The target was a putative AraC-family regulatory protein from Robiginitalea.

Target sequence: MTGKGKANSDLVRVFKQHLEQQFPVDGDHAPVQLRKPSDFARVLQVHVNHLNRALTAVTGKTTTEVLNERFVLEAKRLLWETDWKIANISWSLGFREANNFSAFFKRHTGVPPTVFRDRQKKAK

Starting minibinder sequence: GVEEIAREYFEEVREEKERKGEKNPDRITGYEFFEFLRYLKEEKGISVTKAQYRALFEIMQKADPETNSLPAEEAVRKFMEVFRKQ

Predicted complex (target, then binder):
């Protein structure tokens, strides 16, 4: 039994709790505030390199990869479930510029947010 | 008061946009508006309620579709209308 393995698992569990507490995004609450690995390192009171090593050891993914996957999942939900303008989705997810959100979304899904939403309408 | 805080904050936003050469320095985007709400909470200890936040979110949802922003004077006015009523 390794104390390092349990410590890593505990850190990852608390990281995921902080991440998931921000979701689901809705119009009743402040935009997402914890977006970057450093934001989580700060609230967890660990160095960002320590957090990344723990996440890699437990999940096989970097902190950035875990975060990007969760933000893409939420973006897809908002595009599917709401009629919000892309700008409002962008700001709600903590992006200063709607263009940056659109580029992020396209990079991770292959299509712009508007195209993704239009395809969802056709699939209904 | 809170109105003066809002006016001063948005004036600083305008000045920053002008220094950076950004378009529409006299307008407030949703991002800037919600960053103001964060500033109020963190620096002044003033929080809005869920109902107030929802009302402000809906205002930004209906903002000018070409710029997705409001004139700064309108942003102050709409904020104060929502803030005072709830």
């Amino acid at each position: 039994m390794t104390g390092k393995g349990k410590a890593n698992s505990d850190l990852v569990r608390v990281f995921k709790q902080h991440l998931e507490q921000q979701f689901p995004v809705d119009g009743d609450h402040a935009p997402v505030q914890l977006r970057k690995p450093s934001d989580f390192a700060r609230v967890l009171q660990v160095h960002v390199n320590h957090l990344n090593r723990a996440l890699t050891a437990v999940t096989g993914k970097t902190t950035t990869e875990v975060l990007n996957e969760r933000f893409v999942l939420e973006a897809k939900r908002l595009l599917w479930e709401t009629d919000w303008k892309i700008a409002n989705i962008s700001w709600s997810l903590g992006f200063r510029e709607a263009n940056n959100f659109s580029a992020f979304f396209k990079r991770h899904t292959g299509v712009p947010p508007t195209v993704f939403r239009d395809r969802q309408k056709k699939a209904k | 008061g809170v109105e003066e805080i809002a006016r001063e904050y948005f004036e600083e936003v305008r000045e920053e946009k002008e220094r950076k050469g950004e378009k529409n320095p006299d307008r407030i985007t949703g991002y800037e508006f919600f960053e103001f709400l964060r500033y109020l909470k963190e620096e002044k200890g003033i929080s809005v309620t869920k109902a107030q936040y929802r009302a402000l979110f809906e205002i930004m949802q209906k903002a000018d579709p070409e710029t997705n922003s409001l004139p700064a004077e309108e942003a102050v006015r709409k904020f104060m209308e929502v803030f005072r009523k709830q």

All structures and binding effects described here were computed, and none was measured.

## Round 1: N68F

Incorporating N68F was predicted to reduce affinity sharply. In a binder loop, N68 had hydrogen-bonded to target K85 and rested against A87 and W91. With phenylalanine, no reliable complex emerged. The ring cannot make that hydrogen bond and may have been too bulky. The starting design remained the template, the best design so far.

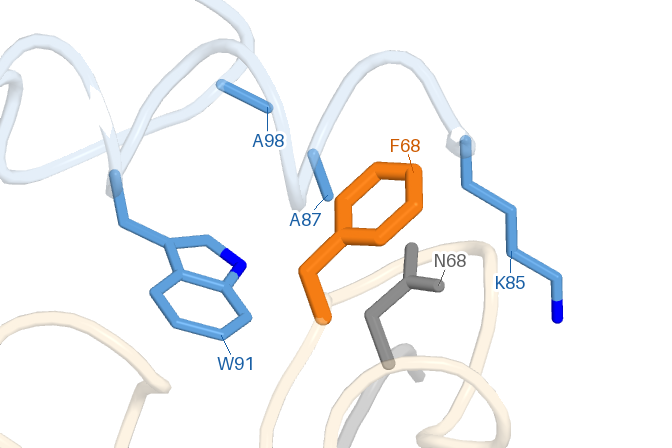
N68F near target K85, A87, W91 and A98, with the old side chain gray, the new one orange and target residues blue. These views use one predicted model apiece and draw its polar contacts as dashes; some don't hold up in repeat predictions, and the text doesn't count them.

## Round 2: R54L

The predicted affinity conferred by R54L trailed far behind the template's. R54, on binder helix 3, had touched target G27 and formed a salt bridge with D28. The variant could not be placed with confidence, which suggested that this acidic target loop needed a positive partner.

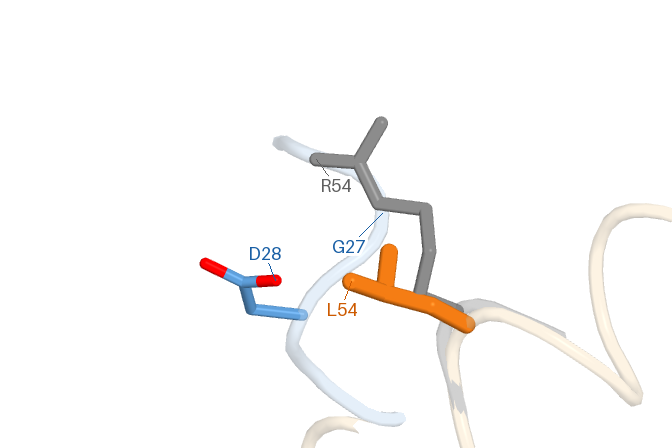
R54L beside target G27 and D28.

## Round 3: Q61D + N68G

Relative to the template, Q61D + N68G greatly weakened the modelled association. Q61, on helix 3, had hydrogen-bonded to target N88 and the backbone of D83 and K85, while leaning on W84 and K85. Aspartate is shorter and lacks glutamine's hydrogen-bond donor, and glycine removed the side chain that had bonded to K85. Either loss could explain the uncertain binding mode.

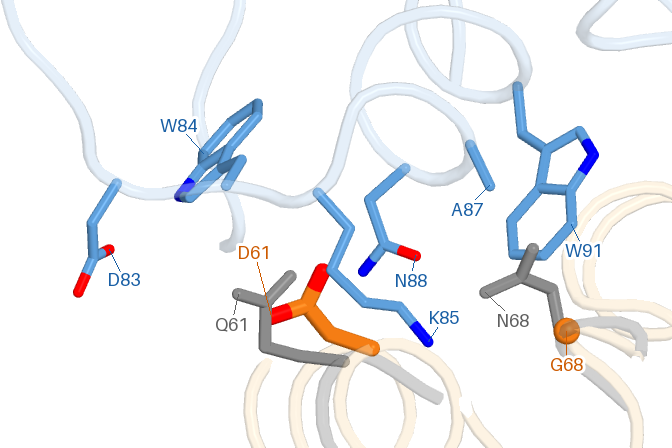
Q61D + N68G laid onto the earlier pose, near target D83, W84, K85, A87, N88 and W91.

## Round 4: P65F

P65F made the predicted interaction much weaker. The binder's P65 had only grazed target K85, so its contacts did not explain why the variant found no dependable pose. Proline restricts the backbone, and it may have held this loop in shape for its neighbours.

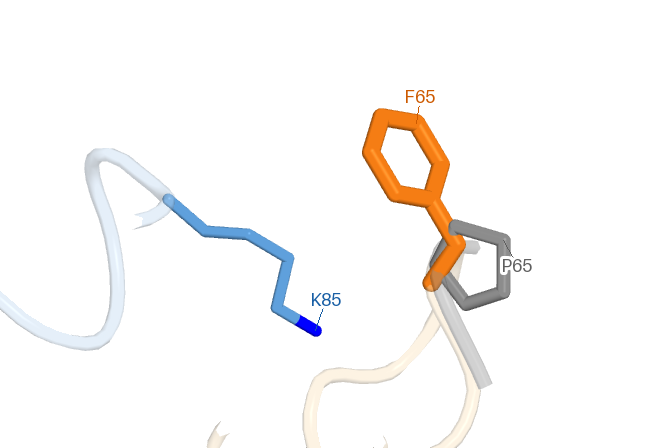
P65F beside target K85.

## Round 5: F57D

Incorporating F57D was expected to cost a great deal of affinity. From helix 3, F57 had nestled against target G27, W84 and N88. No convincing complex formed with aspartate, probably because a small charged group, costly to strip of water, was a poor substitute for a nonpolar ring.

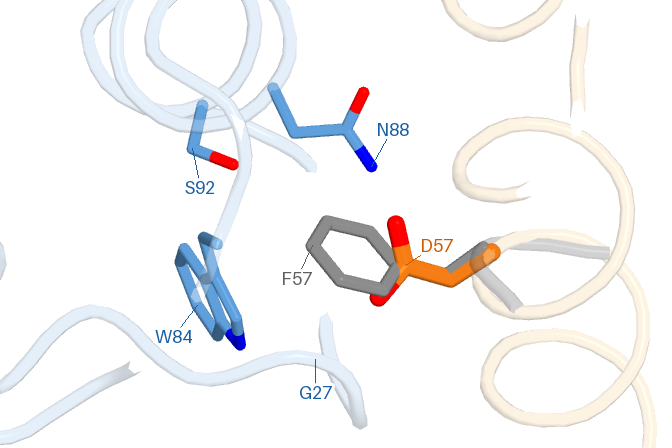
F57D laid onto the earlier pose, near target G27, W84, N88 and S92.

## Round 6: Y31D + N68S

The computed affinity with Y31D + N68S fell far below the template's. Y31, on binder helix 2, had lain across target W91, F95 and R96. Aspartate gave up that aromatic surface, while serine shortened position 68's reach toward target K85. The pose became uncertain, and neither replacement could be blamed alone.

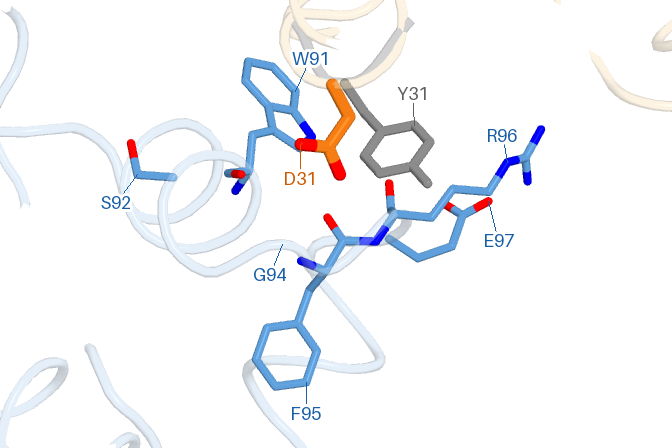
Y31D laid onto the earlier pose, near target W91, S92, G94, F95, R96 and E97.

## Round 7: L56F + N68D

Relative to the template, L56F + N68D strengthened the predicted association. Position 56, on helix 3, had no lasting target contact before or after. D68 turned the hydrogen bond to target K85 into a salt bridge and kept touching A87, though not W91. Binder F57 gained contact with target W91 as M60 lost it, and Y53 gained a hydrogen bond to the backbone of target A30.

Aspartate resembles asparagine in size and adds a charge that complements lysine. That was a plausible source of the gain, though L56F may have contributed. Both entered the template.

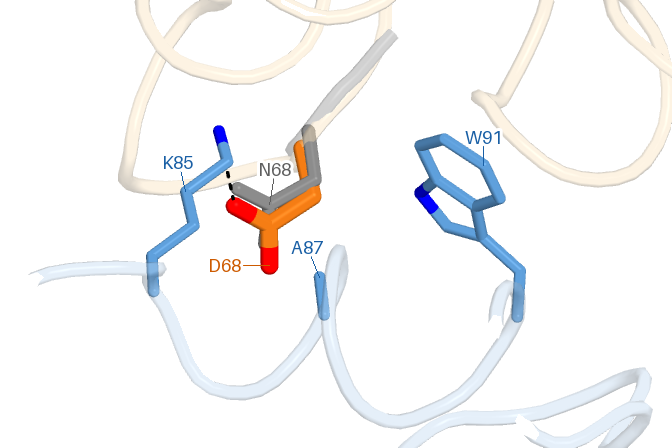
N68D beside target K85, A87 and W91.

## Round 8: F34L + F57Y

F34L + F57Y made the modelled interaction far weaker. On helix 2, F34 had touched target P31 and W91, whereas leucine reached only P31. Y57 kept target G27 and met S92, but lost W84, W91 and N88, including a backbone hydrogen bond to the last. Binder Y53 also lost its hydrogen bonds to the target's H29 and A30 backbone. The added hydroxyl may have displaced the ring at 57, although the pair left this unproven.

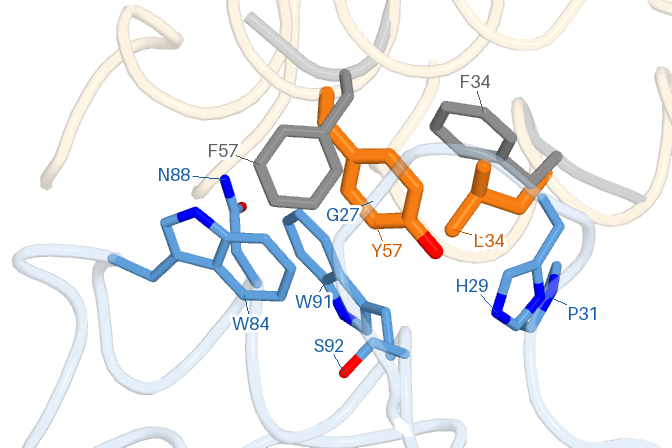
F34L + F57Y near target G27, H29, P31, W84, N88, W91 and S92.

## Round 9: R38Q

Incorporating R38Q was predicted to reduce affinity. R38, on helix 2, had lain against target Q33 and hydrogen-bonded to it. Glutamine, apparently too short, made no persistent contact. A new salt bridge between binder E35 and target R96 did not make up the difference.

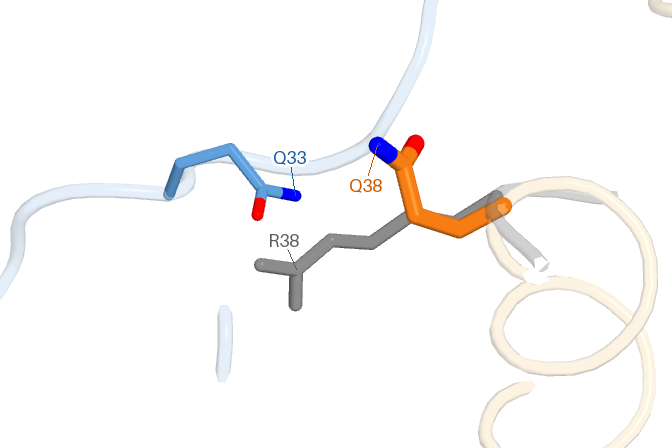
R38Q beside target Q33.

## Round 10: D68Y

The affinity expected from D68Y lagged far behind the template's. Tyrosine removed the salt bridge to target K85, and the complex could no longer be modelled reliably. Together with N68F, this suggested that the space beside target K85 and A87 suited a compact polar group better than a ring.

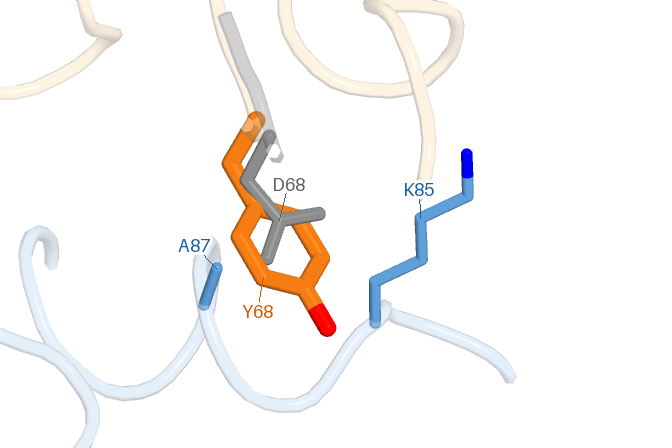
D68Y beside target K85 and A87.

## Round 11: I5L

Relative to the template, I5L strengthened the computed association. Neither residue at this helix 1 position held any contact with the target. Binder R54 gained a backbone-to-backbone hydrogen bond with target G27, while Y53 lost its contact with G27 and its bonds to the H29 and A30 backbone. These shifts did not clearly explain the gain, though leucine favors helices and may have steadied the fold. I5L was carried forward.

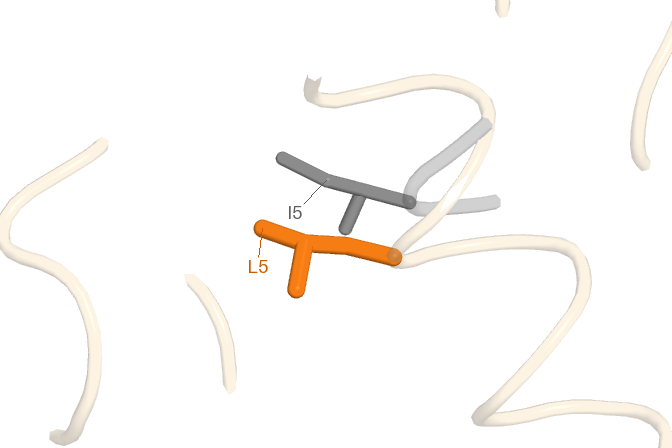
I5L, with no target residue close enough to be drawn.

## Round 12: F34L + F57W

F34L + F57W made the predicted interaction much weaker, leaving no trustworthy pose. Both phenylalanines had touched target W91, with F34 also meeting P31, and F57 meeting G27, W84 and N88. Shrinking one while enlarging the other may have spoiled their joint fit.

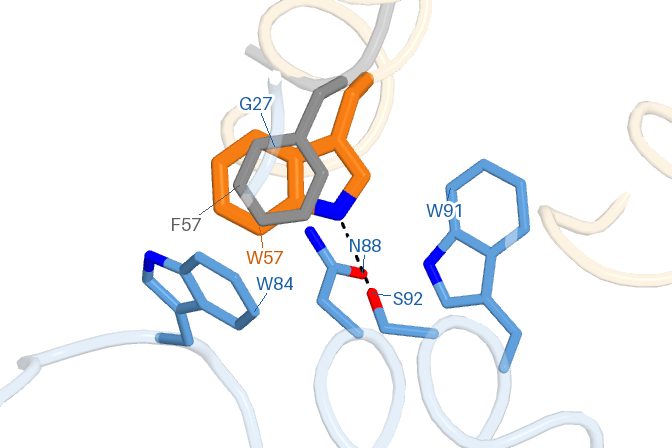
F57W near target G27, W84, N88, W91 and S92.

## Round 13: F34S + A72L

Incorporating F34S + A72L was predicted to boost affinity. Serine still touched target P31 and W91, so those contacts did not require a ring. Position 72, on helix 4, stayed clear of the target, where leucine may have improved the binder's own packing. The contacts did not reveal which replacement helped, and both joined the template.

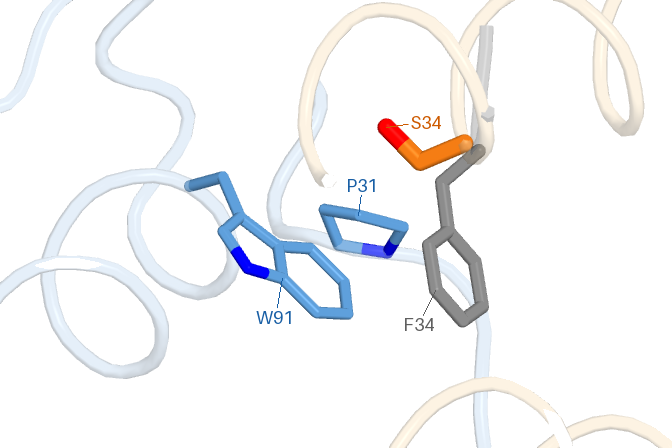
F34S beside target P31 and W91.

## Round 14: Y31W + M60N

The modelled affinity with Y31W + M60N fell far short of the template's. W31 kept tyrosine's partners, target W91, F95 and R96, and added G94. On helix 3, M60 had regained contact with W91, which asparagine only brushed. Binder T29 and D68 picked up W91, but S34 and F57 lost it, and R38 lost target Q33. The larger ring, the loss of methionine, or both seemed to have rearranged the packing unfavorably.

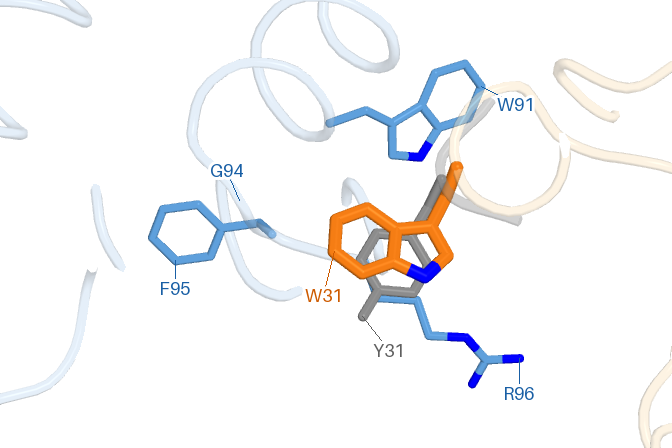
Y31W beside target W91, G94, F95 and R96.

## Round 15: R54E + A63K

Relative to the template, R54E + A63K severely weakened the predicted association. Glutamate put a negative charge where arginine had paired with target D28. Lysine added a positive one in the binder loop where A63's backbone had hydrogen-bonded to target K85. Repulsion at either site could explain why no pose was credible, and R54L had already pointed to the arginine's value.

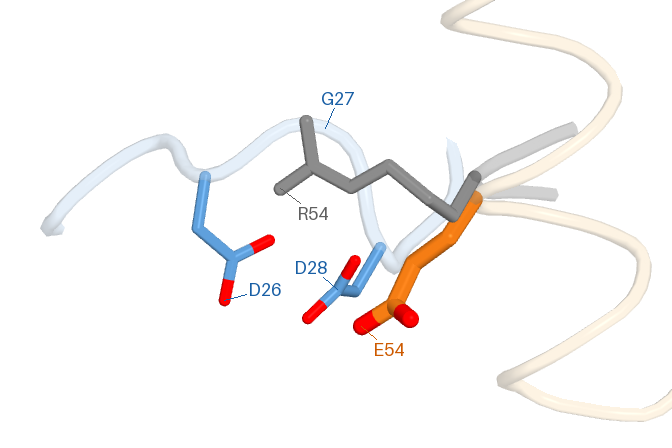
R54E laid onto the earlier pose, near target D26, G27 and D28.

## Round 16: K50N + M60Y

K50N + M60Y made the computed interaction neither clearly stronger nor weaker. K50, on helix 3, had touched target D28 and H29; asparagine lost D28 but hydrogen-bonded to H29. Y60 only skimmed target K85, N88 and W91, and binder R38 recovered its hydrogen bond to target Q33. Either both positions were tolerant or gains offset losses. The template stayed unchanged.

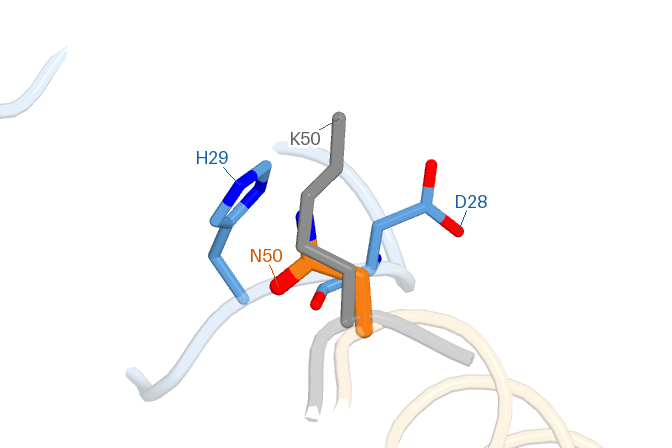
K50N beside target D28 and H29.

## Round 17: F57W

Incorporating F57W alone was expected to lower affinity. Tryptophan retained phenylalanine's contacts with target G27, W84, N88 and W91, kept the backbone hydrogen bond to N88, and added a hydrogen bond to S92. The contacts therefore did not explain the decline, though the larger ring may have been strained. An extra bond did not guarantee a better design.

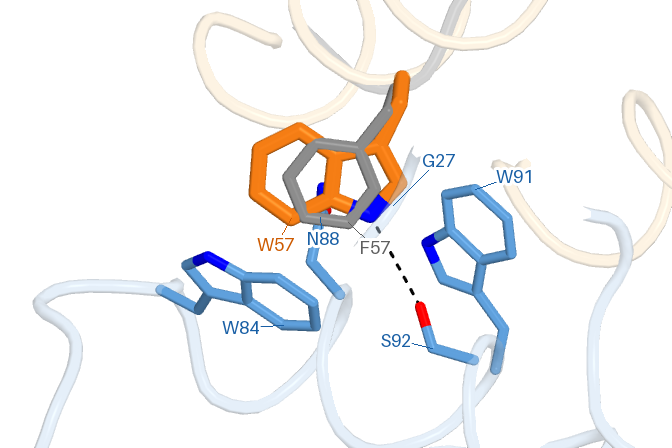
F57W among target G27, W84, N88, W91 and S92.

## Round 18: S34F + M60Q

The predicted affinity conferred by S34F + M60Q was far below the template's. F34 touched target P31 and W91, as serine had. Q60 kept methionine's contact with W91 and added a backbone hydrogen bond to target K85. Binder R38 gained a hydrogen bond to target Q33, but E22 lost its salt bridge to R96. That loss may have mattered, as might a polar amide against W91 or the restored ring crowding the binder now that L72 was present.

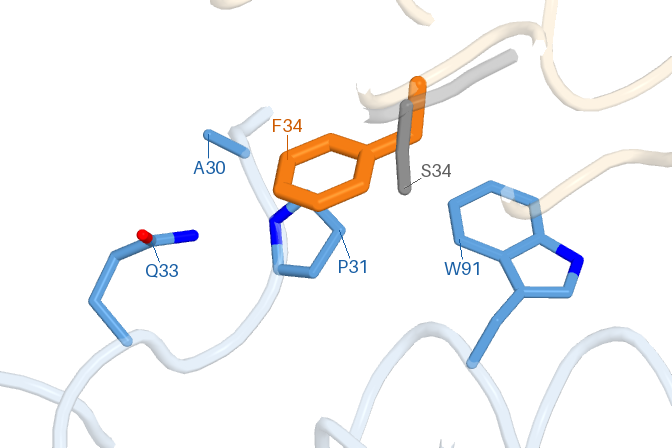
S34F near target A30, P31, Q33 and W91.

## Round 19: Y31F + F57K

Y31F + F57K made the modelled interaction far weaker, with no well-defined complex. Position 31 lost only a hydroxyl, whereas position 57 traded its ring against target W84 and W91 for a flexible, charged chain. Given F57D, lysine was the likelier cause, but Y31F was never tested alone.

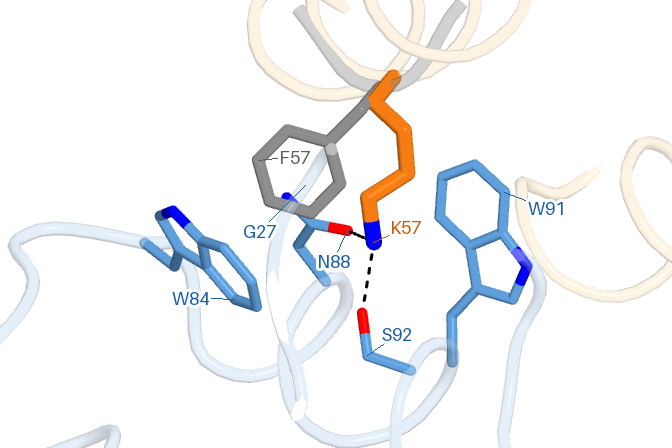
F57K near target G27, W84, N88, W91 and S92.

## What the predictions favor

The best design came from round 13 and carried I5L + F34S + L56F + N68D + A72L. It had a confidently modelled interface and was predicted to bind far better than the start.

Final sequence: GVEELAREYFEEVREEKERKGEKNPDRITGYEFSEFLRYLKEEKGISVTKAQYRAFFEIMQKADPETDSLPLEEAVRKFMEVFRKQ

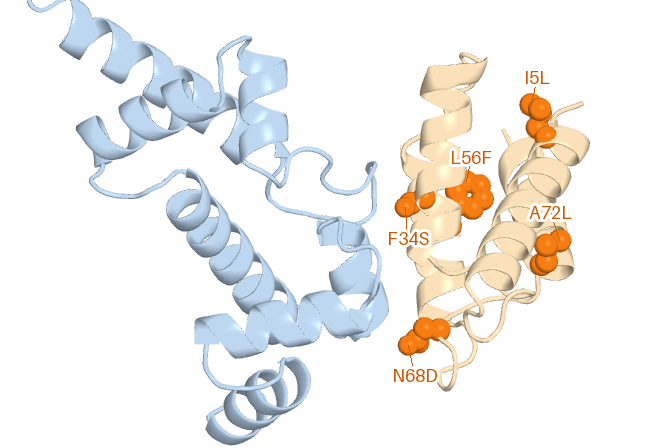
The final complex, with the target pale blue, the binder pale orange and side chains that differ from the start as orange spheres.

The predictions favor a largely nonpolar patch around target W84 and W91, formed by binder F57, Y31 and M60. Phenylalanine at 57 outperformed aspartate and tryptophan in single replacements. Support for Y31 and M60 is weaker, since they changed only in pairs. Small S34 sufficed against target P31 and W91.

Around that patch, the models favor matched polar partners: binder R54 for target D28, compact D68 for K85, and long R38 for Q33. The best design also kept E22 paired with target R96, and Q61 and A63 hydrogen-bonded to the target's D83–K85 loop. Away from the target, L5 helped, and F56 and L72 accompanied gains.

The predictions argue against charge or extra bulk at 57, aromatic rings at 68, removing the arginine at 54 or 38, and exchanging P65 for phenylalanine.